# A nanobody against Nitrospira TonB

The nanobody covers a mostly nonpolar face of one helix in the energy transducer TonB from Nitrospira, along with a neighboring strand and a loop that leads into a short helix. Acidic and polar side chains border this patch. All structures and binding effects described here come from computation, and none has been measured.

Target sequence: MPSIRESIRLVNRPTPRAREAIVSRILHADYGWLAEMLFAKVEQSKRYPTFAKSRRWQGNVMLQAVIHEDGSISDITIVTPSGHSILDLDAVALLEQASPVQLKYPLGQSHVVVHIPIGYRLE

Starting nanobody: QVQLVESGGGLVQTGDSLRLSCAASGRTFGLLLMGWFRQAPGKERELVAAIFSSGSTTYYADFAKGRFTISRDNAKNMLYLRMSSLKPEDTAVYYCAALDRGRSYSNGDLFDYWGQGTQVTVSS

A model of the two together, with the target as the first chain:
Amino acid sequence: MPSIRESIRLVNRPTPRAREAIVSRILHADYGWLAEMLFAKVEQSKRYPTFAKSRRWQGNVMLQAVIHEDGSISDITIVTPSGHSILDLDAVALLEQASPVQLKYPLGQSHVVVHIPIGYRLE
Amino acid sequence: QVQLVESGGGLVQTGDSLRLSCAASGRTFGLLLMGWFRQAPGKERELVAAIFSSGSTTYYADFAKGRFTISRDNAKNMLYLRMSSLKPEDTAVYYCAALDRGRSYSNGDLFDYWGQGTQVTVSS
């Protein structure tokens, strides 16, 4: 399963001019701490659902979400479904429950848009 | 414990609209996800639509897109499914289901609680 840290990307550009100067500094900044916090929150709650394991359902869900300055997670959407709607819904539930995250550092802007892969693999 | 009771099913004609309701009672504060399933004779139960308590995320099966609308009223503990442009293929028993905040998977399924079902029959 790929690391969330390596898969999380900023997909939305911040806007207006004063924010462009601040955003340029943030875009060059390492969001590793945010990736680490999201990874930890997801892993704390992640487990292979027993209903999916018994049915041997597997797949990868790509979610998009908005992370706000207060740590809340909103606007969670499924960018790429896994092929099993129940797995897709479990992935969204997992991310819904991770909100809010306690941000270690300020985002430097009101929000960021991220892509978050959630993998369901049987050994 | 949570109890779910569906209503609003019945016999309608092709092209008609129908609204299903599901009343939740009991310890309803923790219901993270609610959804509608349907099961036609001789077929497996299938997910129709689902909605999280946040309201920001909804799901629709392909056959429901553009024709069905799921909504929920958290203050009243109600779940709704508005069905329009009904077809004979929509004939099924429709079930309300809910997932507890703890994601307990208590029935070996994603959803912890299930209603008794309400019959929808669409004649040609």
């Amino acid at each position: 399963m790929p690391s969330i840290r390596e898969s999380i990307r900023l997909v939305n550009r911040p806007t207006p001019r004063a924010r462009e100067a601040i955003v340029s500094r943030i875009l060059h900044a390492d969001y590793g701490w945010l990736a680490e916090m999201l990874f930890a929150k997801v892993e704390q709650s992640k487990r292979y659902p027993t209903f999916a394991k018994s049915r041997r359902w597997q797949g990868n869900v790509m979610l998009q979400a908005v992370i706000h300055e207060d740590g809340s997670i909103s606007d969670i959407t499924i960018v790429t479904p896994s092929g099993h709607s129940i797995l897709d819904l479990d992935a969204v539930a997992l991310l819904e429950q991770a909100s809010p995250v306690q941000l270690k550092y300020p985002l430097g802007q009101s929000h960021v848009v991220v892509h978050i892969p959630i993998g369901y693999r049987l050994e | 414990q949570v109890q779910l009771v569906e209503s609003g099913g019945g016999l309608v004609q092709t092209g008609d609209s129908l609204r299903l309701s599901c009343a939740a009672s009991g310890r309803t504060f923790g219901l993270l996800l609610m959804g509608w399933f349907r099961q036609a004779p001789g077929k497996e139960r299938e997910l129709v639509a689902a909605i999280f308590s946040s309201g920001s995320t909804t799901y629709y099966a392909d056959f429901a897109k553009g024709r069905f609308t799921i909504s929920r009223d958290n203050a009243k503990n109600m779940l709704y499914l508005r069905m329009s442009s009904l077809k004979p293929e929509d004939t099924a028993v429709y079930y309300c289901a809910a997932l507890d905040r703890g994601r307990s998977y208590s029935n070996g399924d994603l959803f912890d609680y299930w209603g008794q079902g309400t019959q929808v029959t669409v004649s040609s």

Numbering is sequential along each chain, not by an antibody scheme. At the start, the binder's CDR2 lies across target L89, V92, A93 and E96, while CDR3 reaches target D90 and the stretch from S45 to F51. Each mutant is built from, and compared with, the best design so far, called the parent.

## L32P

Here L32P lowers predicted binding. In the parent, L32 of CDR1 rests against target A93 and Q97. Proline gives up both and only grazes target E96, probably because its ring is too short to reach the helix. A new contact between binder F111 and target L89 does not compensate.

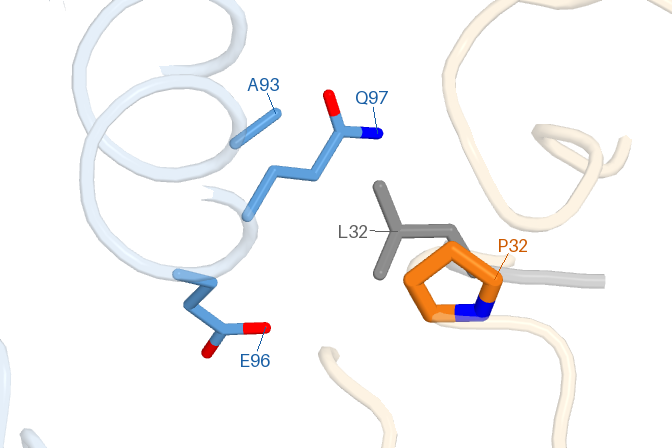
Close-up of L32P with target A93, E96 and Q97, showing the old side chain in gray, the new one in orange and target residues in blue. Throughout, dashed lines are the polar contacts of just the one model drawn; a bond that most other predictions lack is treated as absent in the text.

## L32D

Due to L32D, the modelled interaction is severely undermined. Aspartate leaves target A93 and merely brushes Q97, and its charge is a plausible liability near the acidic E96. Binder R103 also loses its salt bridge to target D90 and its hydrogen bond to the S45 backbone.

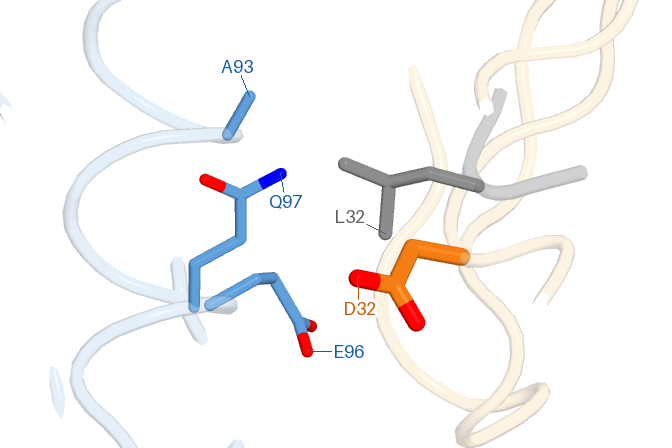
Close-up of L32D with target A93, E96 and Q97.

## L32A

With L32A introduced, the predicted affinity falls. Alanine no longer reaches target A93 or Q97, and binder R103 again lets go of target D90 and S45. Since alanine adds neither charge nor a ring, the loss of leucine's nonpolar bulk appears costly in itself.

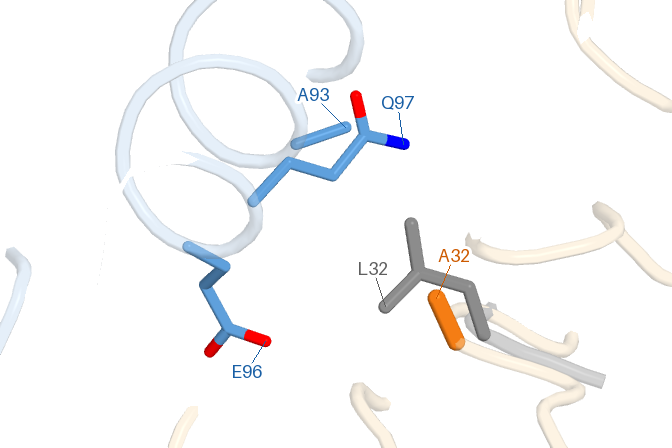
Close-up of L32A with target A93, E96 and Q97.

## L32M, L99K and G108V

Relative to the parent, L32M, L99K and G108V together seem to strongly disfavor the modelled complex. Methionine keeps none of leucine's contacts. In CDR3, K99 skims target Q97 instead of A93, and V108 skims T50 instead of F51 and R55. The nanobody settles differently, losing hydrogen bonds to target S45, E96 and Q97. The cost cannot be assigned to any one replacement.

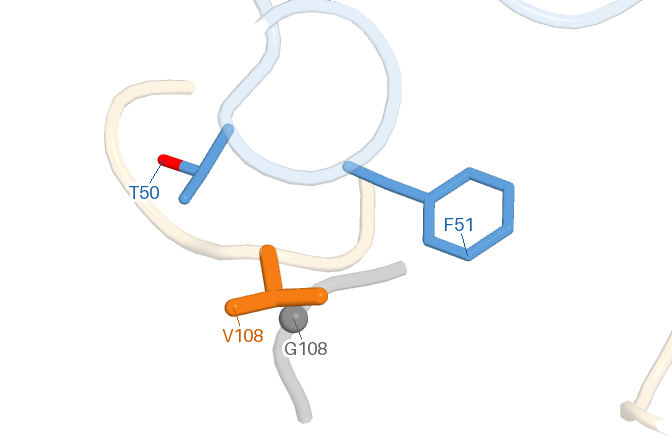
Close-up of G108V with target T50 and F51.

## G55L, S56G and L110F

The G55L, S56G and L110F mutant is expected to bind more strongly than the parent. In CDR2, G55 makes no lasting contact, whereas L55 lies against target E96 and hydrogen-bonds to it through its own backbone. Position 56 stays marginal. In CDR3, F110 retains leucine's contacts with target I86 and L89 and trades F51 for P49 and D90.

Binder Y59 gains target I78 and D88, although binder S54 loses its hydrogen bond to target E96 and binder L32 leaves target A93. Larger nonpolar side chains may cover the helix more fully, but no replacement is tested alone. All three carry forward into the new parent.

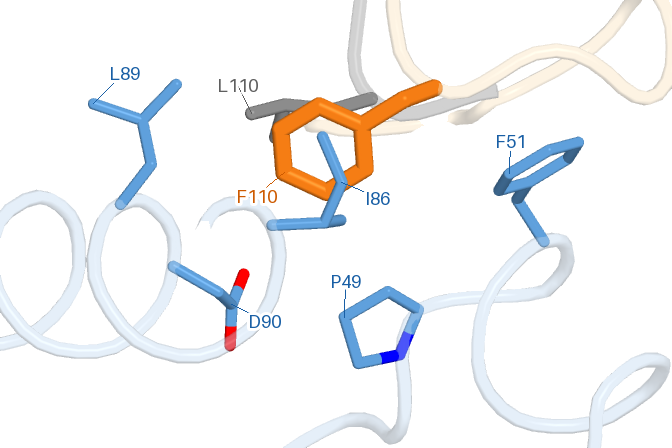
Close-up of L110F with target P49, F51, I86, L89 and D90.

## S104L

Applied to the parent, S104L is predicted to be about binding-neutral. This CDR3 serine only grazes target R47, and leucine only grazes Q97. The added nonpolar surface apparently finds little to bury, and serine stays.

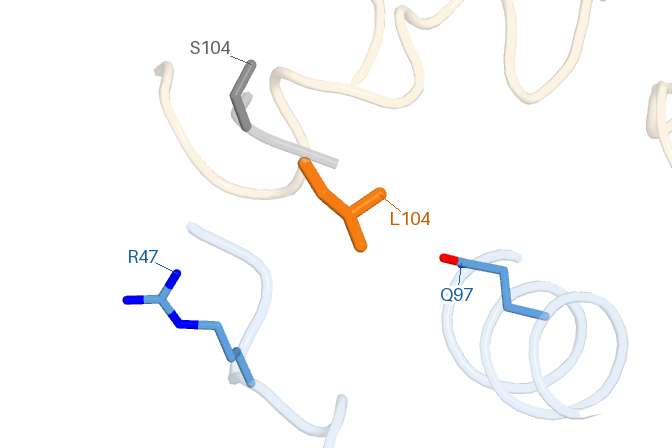
Close-up of S104L with target R47 and Q97.

## S54Y

Here S54Y keeps predicted binding roughly steady. In the parent, binder S54 of CDR2 is only loosely associated with target E96. Tyrosine reaches target S99, but a ring against a small polar residue at the rim probably offers little. It is not kept.

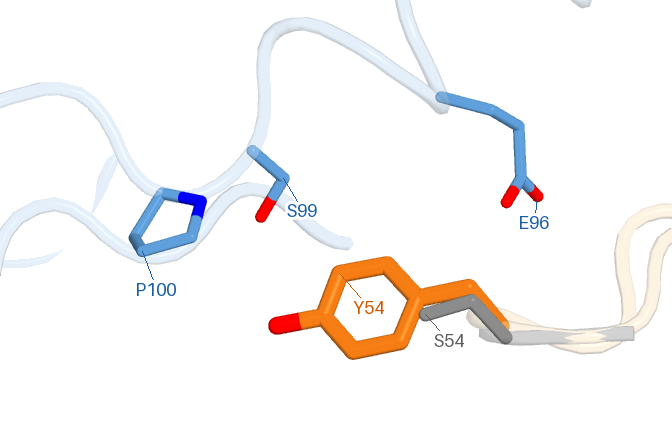
Close-up of S54Y with target E96, S99 and P100.

## S53I

Due to S53I, the modelled interaction is reinforced. Neither side chain at this CDR2 position holds a contact with the target, and the binder even loses contacts from F37 to target I86 and from T57 to target E96. The contacts do not explain the gain, though isoleucine might steady the loop from within. This mutant becomes the parent.

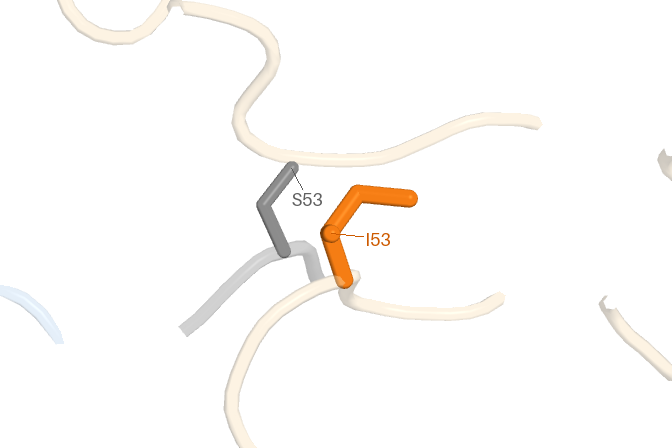
Close-up of S53I, with no target residue near enough to be drawn.

## A50G, L55P and R103L

With A50G, L55P and R103L introduced, the predicted affinity falls sharply. The mutant cannot be placed reliably on the target, so only the parent's contacts offer clues. There, binder A50 meets target L89, and binder L55 covers target I76 and E96. Binder R103 forms a salt bridge with target D90, leans on L94, and hydrogen-bonds to S45, R47 and Q97.

Glycine removes a methyl group, proline lacks a backbone hydrogen-bond donor, and leucine cannot reproduce arginine's polar side-chain bonds. Any of these could contribute.

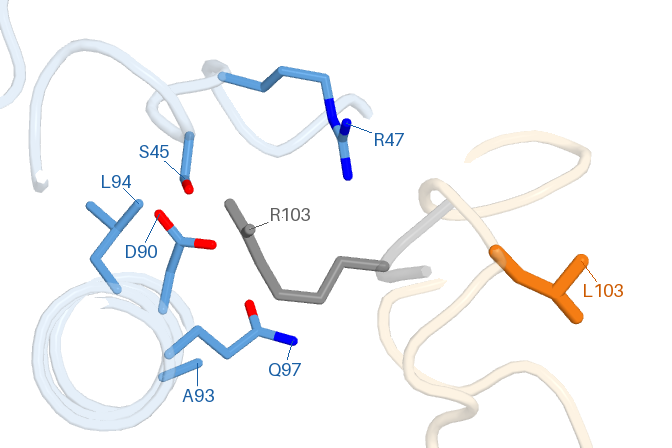
Close-up of R103L, laid onto the parent's pose, with target S45, R47, D90, A93, L94 and Q97.

## L99P, S104L and D112S

Relative to the parent, L99P, S104L and D112S seem to leave the modelled complex about as favorable. Binder positions 99 and 112 stay clear of the target, and position 104 shifts its faint contact from target R47 to P49 and T50. Gains around target I73, I76 and E96 may offset losses at L89 and Q97. The parent stands.

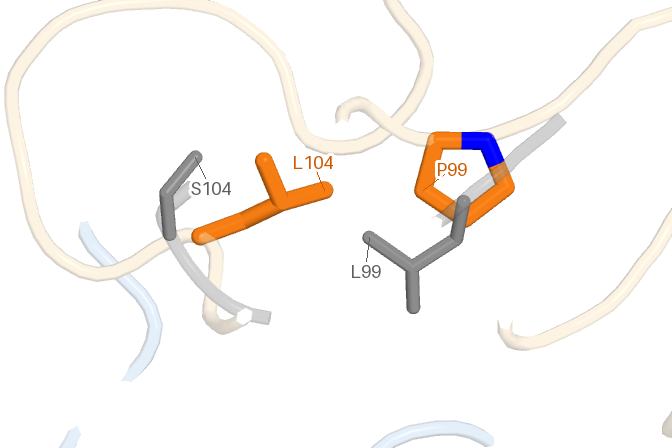
Close-up of S104L and L99P, with no target residue near enough to be drawn.

## D109E

The D109E mutant is expected to bind on par with the parent. This CDR3 aspartate just brushes target F51, and glutamate makes no lasting contact. A longer side chain of the same charge presumably matters little so far out, and it is not adopted.

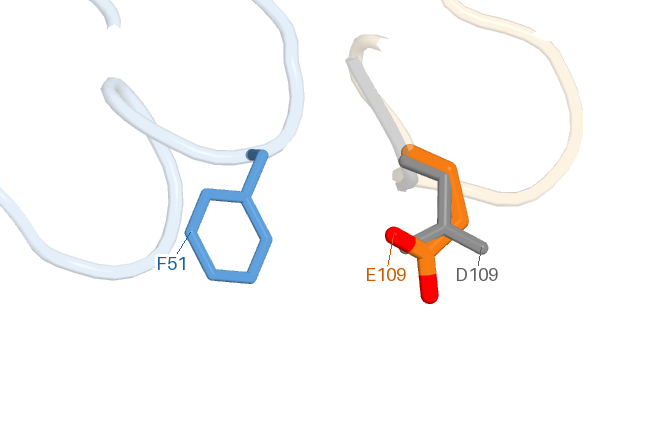
Close-up of D109E with target F51.

## L32K, R101N and F110D

Applied to the parent, L32K, R101N and F110D are predicted to disfavor binding. K32 and N101 keep only slight contact with target Q97, which the binder's L32 rests against and R101 hydrogen-bonds through its backbone. D110 touches target F51 and I86 but abandons L89 and D90. A carboxylate seems ill suited to a nonpolar patch beside an acid, though its share of the loss is unknown.

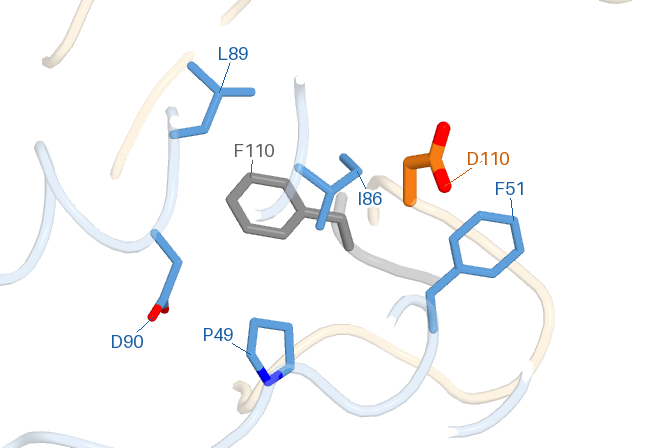
Close-up of F110D with target P49, F51, I86, L89 and D90.

## G108Y

Here G108Y leaves predicted binding essentially unchanged. Glycine skims target T50 and F51, and tyrosine skims target F51, S54 and R55. This part of CDR3 appears to have room for a ring but no pocket to receive it, and glycine remains.

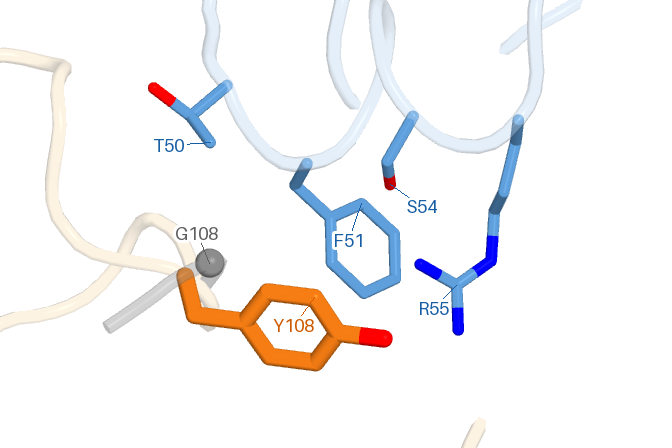
Close-up of G108Y with target T50, F51, S54 and R55.

## F52W

Due to F52W, the modelled interaction is badly undermined. F52 of CDR2 spans target L89, V92, A93 and E96, while tryptophan keeps only L89 and V92. Nearby, binder A50, T57 and Y59 lose contacts with target L89, V92 and D88, respectively. The larger ring probably fits poorly and props its neighbors off the helix.

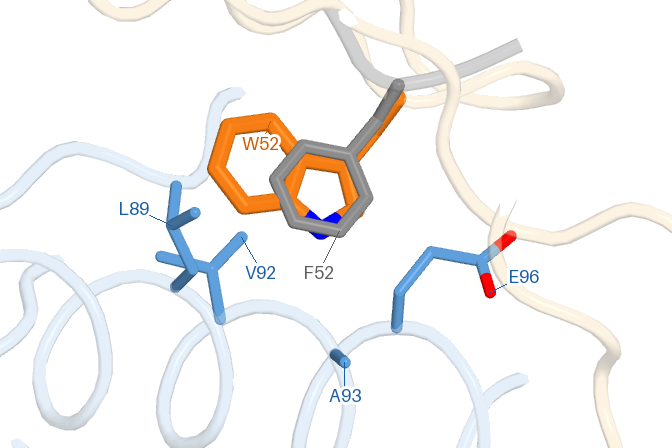
Close-up of F52W with target L89, V92, A93 and E96.

## G102M

With G102M introduced, the predicted affinity holds about steady. Methionine finds no partner, and the backbone at binder positions 102 and 103 stops hydrogen-bonding to target R47. New bonds from binder T57 to target I76 and from binder Y105 to target T50 may balance this. The parent is retained.

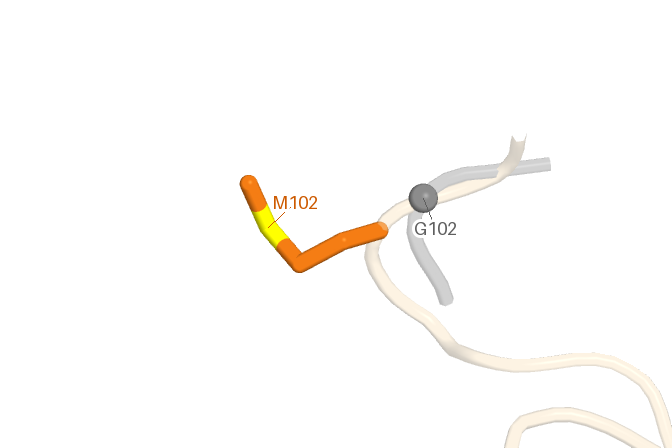
Close-up of G102M, with no target residue near enough to be drawn.

## T57S

Relative to the parent, T57S seems to strongly disfavor the modelled complex. T57 of CDR2 sits against target V92, whereas serine leaves it and only grazes I76. Both residues carry a hydroxyl, so threonine's methyl group is the likely difference, supplying a close nonpolar fit against valine.

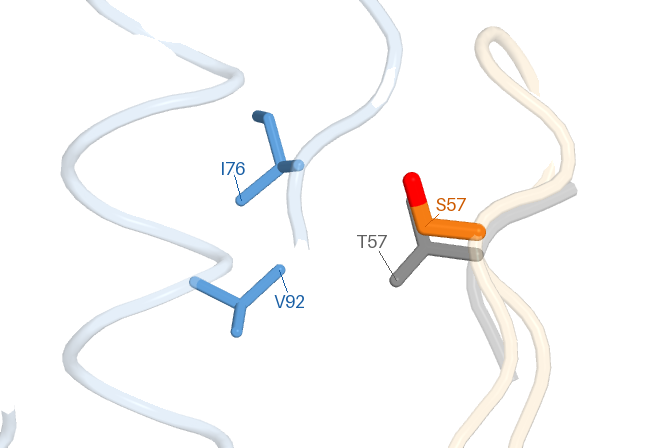
Close-up of T57S with target I76 and V92.

## L55V, Y59V and R103Q

The L55V, Y59V and R103Q mutant is expected to bind more weakly than the parent. V55 still touches target E96 but loses the backbone hydrogen bond and the contact with I76. V59 keeps target S85 and L89 but lacks tyrosine's reach to I78 and its hydrogen bond to D88. Q103 retains only a trace of contact with target Q97. All three side chains are shorter, and a new salt bridge from binder R101 to target E96 does not make up the combined loss.

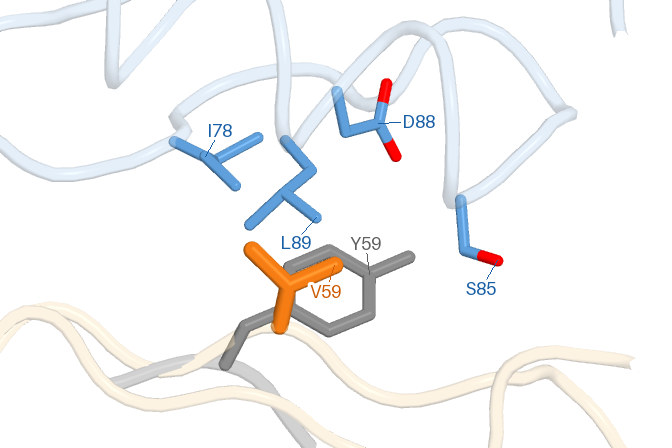
Close-up of Y59V with target I78, S85, D88 and L89.

## What the predictions favor

The best design carries S53I, G55L, S56G and L110F. Its interface is modelled with confidence, and its predicted binding is far better than that of the starting nanobody.

Final nanobody: QVQLVESGGGLVQTGDSLRLSCAASGRTFGLLLMGWFRQAPGKERELVAAIFISLGTTYYADFAKGRFTISRDNAKNMLYLRMSSLKPEDTAVYYCAALDRGRSYSNGDFFDYWGQGTQVTVSS

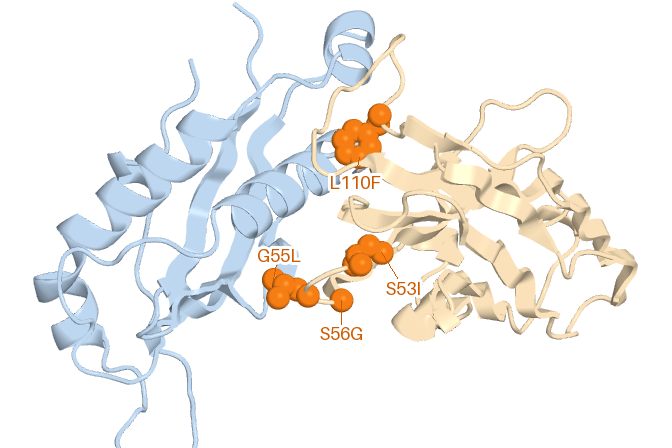
The whole final complex, with the target in pale blue, the binder in pale orange and side chains that differ from the start as orange spheres.

The predictions favor closely fitted nonpolar cover over target I86, L89, V92 and A93. The clearest evidence is for phenylalanine at binder position 52, threonine at 57 and leucine at 32, where single replacements all lower predicted binding. Isoleucine at 53 helps without touching the target. Binder L55 and F110 are favored as part of a group with G56.

Around that core, the modelled interface pairs the target's acids with binder R103 and Y105 at target D90, and binder Y59 at target D88. Arginine at 103 and tyrosine at 59 look worth keeping, although they are only replaced in combinations. Binder positions 54, 102, 104, 108 and 109 tolerate the replacements tried, with no clear gain. The predictions argue against enlarging the ring at 52, trimming the side chain at 32 or 57, and placing an acid at 32 or, less certainly, at 110.